# A nanobody against DnaK, substitution by substitution

The starting design was a 118-residue nanobody whose three CDR loops lay against a mostly helical surface of the molecular chaperone DnaK from *Pelagibaculum spongiae*. All structures and binding outcomes here were computed, not measured.

Target sequence: MLGIRYKKLRWWLQIMASNQLIQDTLDSLREQLQAELVQGNDSAAAVELDQNKVGRLSRMDAMQQQAMQQARLRSIQKRLSDIHRAEEALQHDEYGLCEECGEAISKQRMQVRPESVLCIGCAEKMEH

Starting design: QVQLVETGGGLVQPGGSLKLSCAASGSGVILVAKGWYRQAPGKQRELVATMLPKDRIISEDSVKGRFTISRDNAKNTVYLQMNSLKPEDTAVYYCNARPLLDDGDGYWGQGTQVTVSS

Predicted complex (target, then binder):
């Protein structure tokens, strides 16, 4: 069957490579997020406030910066958790389907957040 | 929404070297295949080399051993190091990048001319 038409063979290879490509993409994203998590912890630990020179407004700015960093770290940890859920969906031929309503997650959403397991409507309801 | 900018083309003598760069920018779309195609006058565009996740490389046999594809993820850039250039390598070289779940041709740069001539 080496005589398969070029266009159909290309589509078949894309389907097979798509599952492996999805898994490899999730692996690469996990590595990136894990590195960012370590960097974020180091940056938060390295922040030093000079208590003798810090005024009230500077302390308020530092508290806002710490809160933003903590929110960023929580977001990274959530994305790492979502990667695991997306890998489970891939293994069960459910990748790209919303876990809550069963509808397809938009292609645009998956191209930006390949770890997405909820459509945008369900994500908004579940997240807050 | 994704823009690809190629640099590094030019005129070089046979046996010479050039390094092409393609920097990608855009609105957060993850690009999972990044690489190079070329088109010589009167010929169809052909794959030169493309890089997939986990550094998996697909390249044409005619350039193996002479051309090396590499990447810098921090700069969102893919490179093509071209050594031992021959006149038949003369072509417009295009950067191509494809997002996950792509059903089209992906994104293309404007192309950069490579001319190998005495």

Numbering runs sequentially along each chain, without an antibody scheme. In CDR1, I30 made a backbone hydrogen bond with target Q111, and V32 rested on target L21 and T25. CDR2 faced target D24 and D27. In CDR3, L100 and L101 covered hydrophobic side chains, while D103 formed a salt bridge with target K107.

## Variant 1: V29F/L100S

V29 in CDR1 grazed target Q111 and V112; L100 lay against target L21 and I22, its backbone hydrogen-bonded to Q111. The prediction for V29F/L100S was weaker binding than the start. No reliable pose emerged, but serine probably offered too little hydrophobic surface.

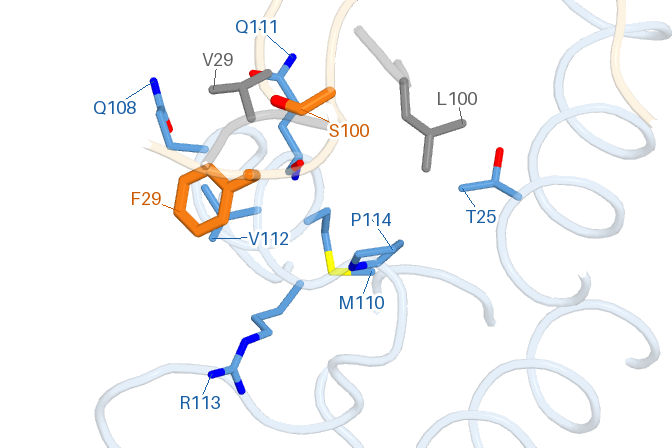
V29F/L100S laid onto the earlier pose near target T25, Q111 and V112, with old side chains gray, new ones orange and target residues blue. Throughout, dashed lines are the polar contacts of just the one model drawn; the text goes by what most predictions agree on, which may be fewer bonds.

## Variant 2: V29M/K54N/R98A

V29 skimmed the target, K54 in CDR2 formed salt bridges with target D24 and D27, and R98 in CDR3 had no steady partner. Predicted affinity declined from the start. In a shifted pose, M29 met target Q111 and N54 hydrogen-bonded to target D24, but CDR3 lost target I22 and M110, which may explain the decline.

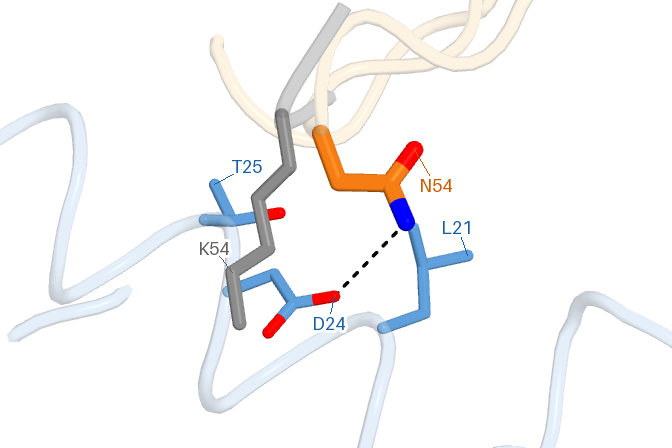
K54N near target L21, D24 and T25, with the old binder laid onto the new pose.

## Variant 3: P53V/L100F/D105F

P53 in CDR2 touched target L21 and D24, L100 covered target L21 and I22, and D105 in CDR3 made no lasting contact. The predicted consequence was stronger binding, and all three substitutions were carried forward.

V53 retained target D24. F100 kept the backbone hydrogen bond and settled among target I22, T25, Y95, M110 and P114, while F105 reached target I4 and W12. Burying more hydrophobic surface plausibly outweighed losing the salt bridge to target K107, though no single substitution can be credited.

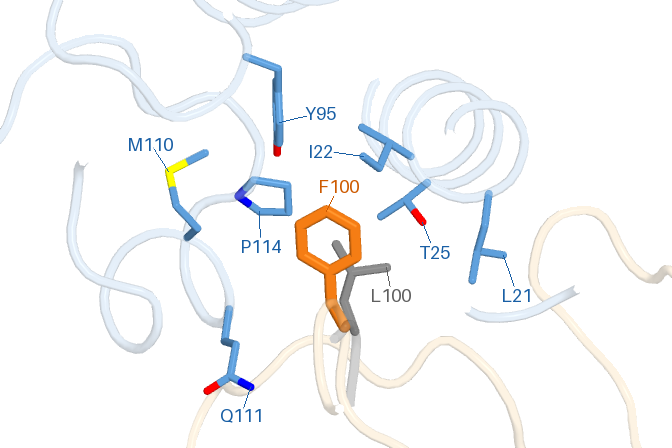
L100F among target L21, I22, T25, Y95, M110 and P114.

## Variant 4: R98A/D103E

R98 now leaned on target W12 and M16, and D103 had no steady partner. Relative to the best design so far, R98A/D103E was predicted to bind better, and both were kept. A98 still touched target W12, E103 brushed target L13, and binder V32 gained target M16. Removing a bulky, charged side chain may have let this hydrophobic patch fit more closely.

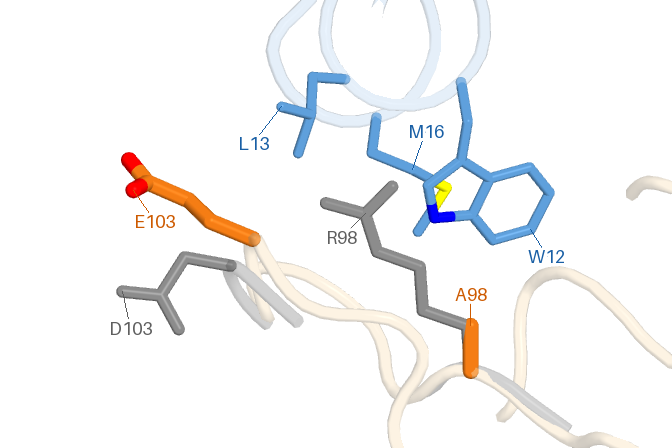
R98A/D103E beside target W12, L13 and M16.

## Variant 5: V29A/F100R

V29 remained peripheral, whereas F100 occupied the pocket around target I22 and Y95. Carrying V29A/F100R, the modelled complex appeared far less stable than the best design so far. It had no dependable pose; burying arginine's charge in that pocket was the likely problem.

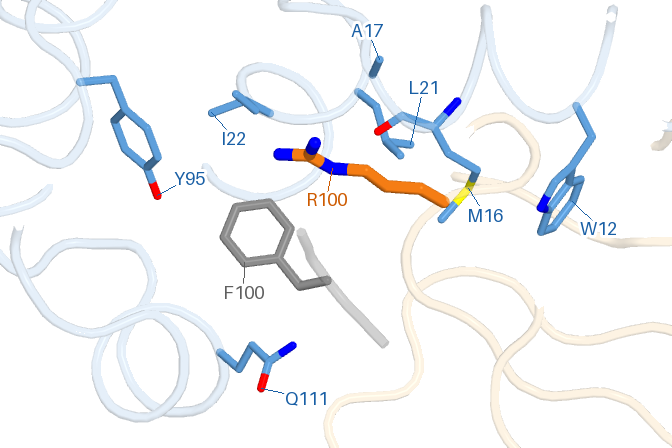
F100R laid onto the earlier pose near target M16, L21, I22 and Y95.

## Variant 6: R56Q/P99T

R56 in CDR2 grazed target I15, and P99 in CDR3 grazed target M16 and Q111. R56Q/P99T left the predicted interaction essentially undisturbed and was not adopted. Q56 had no steady contact and T99 rested on target Q111, suggesting that neither original residue contributed much.

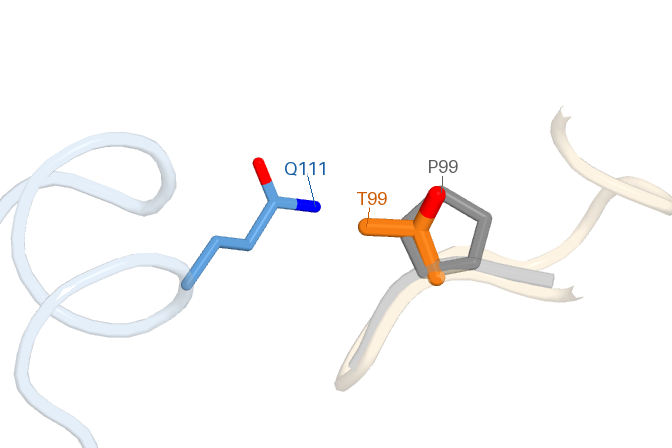
P99T beside target Q111.

## Variant 7: I58Q/F105L

I58 in CDR2 lay on target W11, and F105 on target I4, L9 and W12. Binding was predicted to be far weaker than for the best design so far. The pose shifted, and neither new side chain held a contact. One or both hydrophobic residues had probably anchored the target's N-terminal segment.

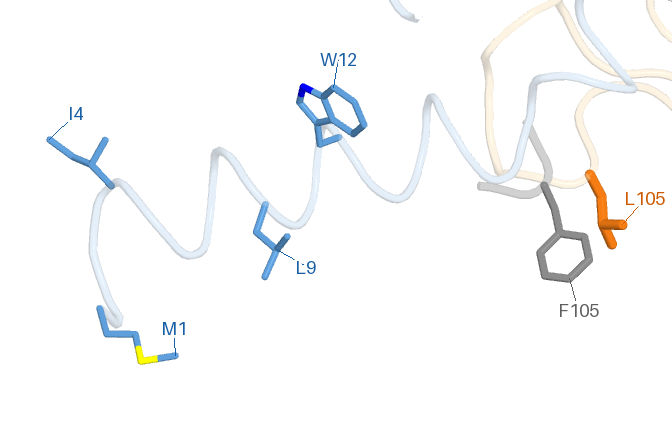
F105L near target I4, L9 and W12.

## Variant 8: G28P/K34M

In CDR1, G28 lightly touched target Q111 and V112, while K34 had no steady partner. Computed affinity improved over the best design so far, and both substitutions were kept. P28 sat against target V112, and binder V29 closed onto target Q111. Proline may have stiffened the loop favorably. M34 found no partner, so contacts cannot explain any contribution from it.

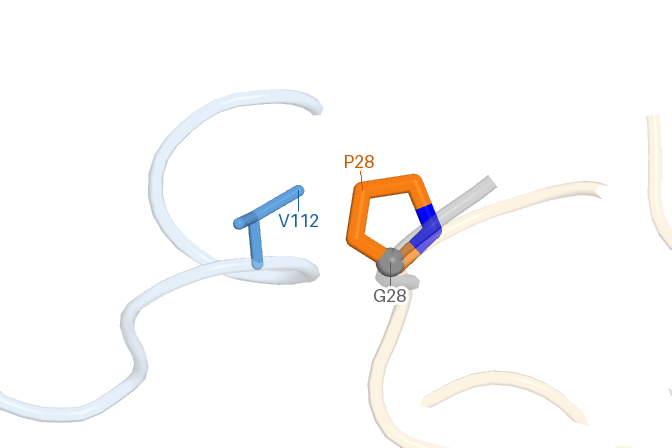
G28P beside target V112.

## Variant 9: V53Y/I58W/D102L

V53 touched target D24, I58 touched target W11, and D102 in CDR3 skimmed target M16 and Q111. The predicted consequence was much weaker binding than the best design so far. The larger side chains may have crowded the interface, but without a trustworthy pose the cause remained uncertain.

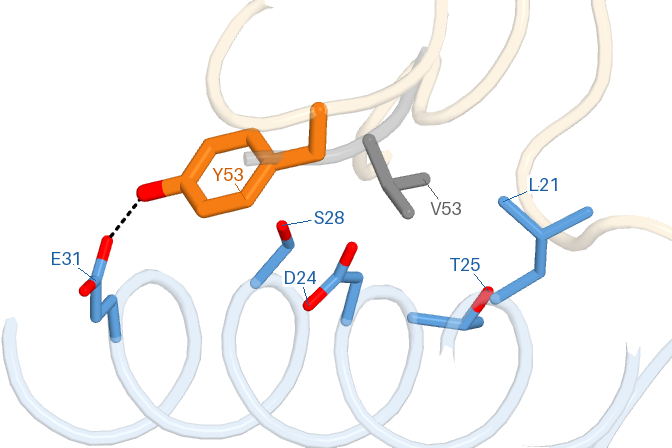
V53Y near target L21, D24, T25 and S28.

## Variant 10: L52R/G104N

L52 in CDR2 rested on target I15, and the backbone of G104 in CDR3 hydrogen-bonded to target W12. Relative to the best design so far, L52R/G104N was expected to bind far worse. Both contacts vanished, as did framework contacts with target G3. Arginine probably suited the hydrophobic site poorly, and asparagine may have disfavored a backbone shape open to glycine.

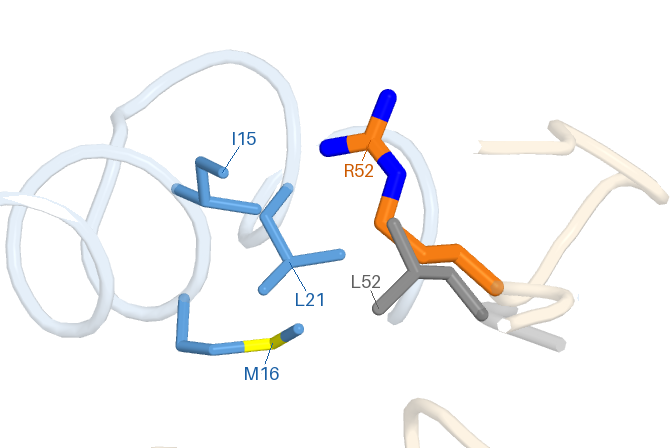
L52R near target I15, M16 and L21.

## Variant 11: V29F/F100L

V29 lay against target Q111, and F100 filled its pocket. Carrying V29F/F100L, the modelled complex appeared about as stable as the best design so far, which was retained. F29 covered target Q111 and V112, while L100 returned to target L21 and I22. Either leucine sufficed or F29 compensated. The tolerance of V29F here pointed to serine as the likelier problem in variant 1.

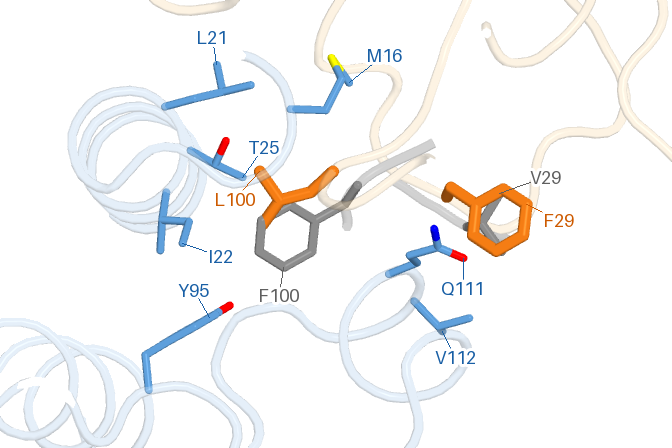
V29F/F100L with target L21, I22, Y95, Q111 and V112.

## Variant 12: L52W/F100V

L52 touched target I15, and F100 reached target I22, Y95 and M110. With L52W/F100V, the predicted interaction was severely undermined. W52 kept target I15 and added L21, but V100 contacted only target Q111. Valine was probably too short for the pocket, although tryptophan's bulk could also have interfered.

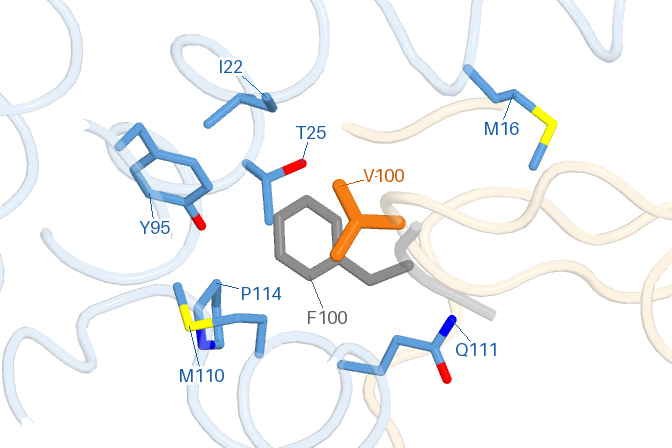
F100V near target I22, Y95, M110 and Q111.

## Variant 13: P28F/I30V/K54W

P28 rested on target V112, I30 engaged target Q111 and P114, and K54 paired with target D27. The prediction was far weaker binding than the best design so far. No convincing pose formed, so disruption of CDR1 could not be distinguished from a poor tryptophan fit.

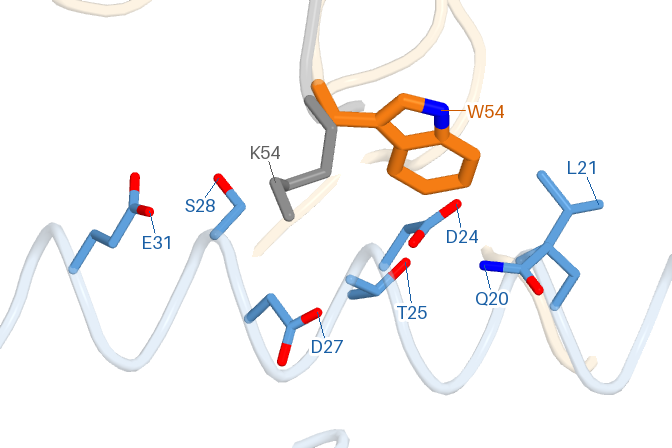
K54W near target D24, D27 and E31.

## Variant 14: I30S/K54W

The I30 side chain covered target P114, while K54 lay along target D24 and D27. Predicted affinity fell steeply from the best design so far, again without a reliable pose. Tryptophan may suit this acidic surface poorly, but both variants containing it also shortened I30.

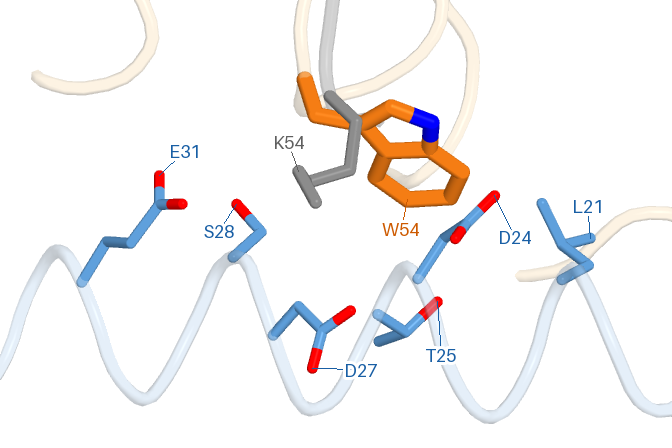
K54W laid onto the earlier pose beside target D24, D27 and E31.

## Variant 15: K54P/A98V

K54 formed a salt bridge with target D27, and A98 touched target W12. The predicted consequence was roughly preserved binding, and the pair was not adopted. P54 retained target D24 and V98 retained target W12, suggesting that the salt bridge was dispensable.

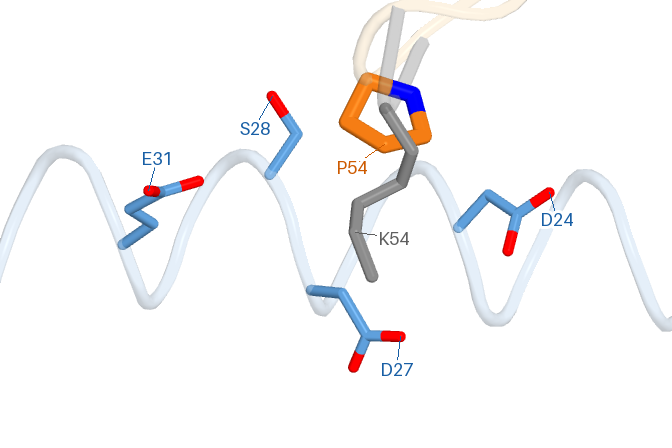
K54P beside target D24, D27, S28 and E31.

## The final design: G28P/K34M/P53V/R98A/L100F/D103E/D105F

The best design overall was variant 8, which included the substitutions of variants 3 and 4. It was predicted to bind far better than the start, with a confidently modelled interface.

Final design: QVQLVETGGGLVQPGGSLKLSCAASGSPVILVAMGWYRQAPGKQRELVATMLVKDRIISEDSVKGRFTISRDNAKNTVYLQMNSLKPEDTAVYYCNAAPFLDEGFGYWGQGTQVTVSS

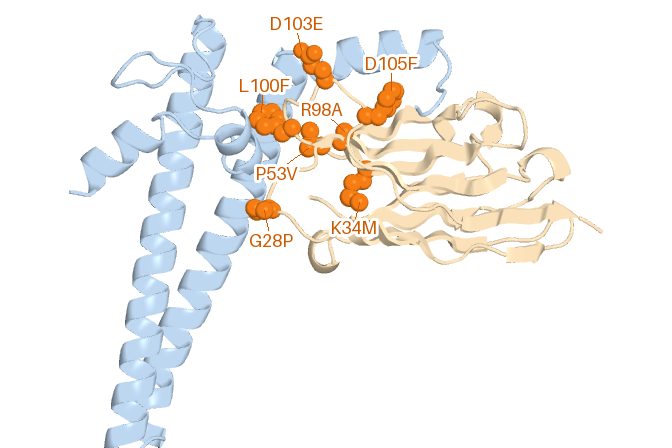
The final complex, with the target pale blue, the binder pale orange and side chains differing from the start as orange spheres.

## What this target wants from a binder

The predictions favored covering two hydrophobic regions. The pocket around target I22, Y95 and M110 suited phenylalanine at binder position 100, or leucine alongside F29. The target's N-terminal segment suited an aromatic residue at binder 105, aliphatic ones at 52 and 58, a small one at 98 and glycine at 104, supported by framework Q44, R45, L47, E60 and W108.

In CDR1, the favored arrangement placed P28 on target V112 and I30 on target P114, its backbone bonded to target Q111. Salt bridges appeared more negotiable.

The predictions argued against short or charged side chains at binder 100, polar ones at 52 and 58, shortening I30 or F105, and bulky aromatics in CDR2. Each of these came with other substitutions, so the individual warnings remain inferences.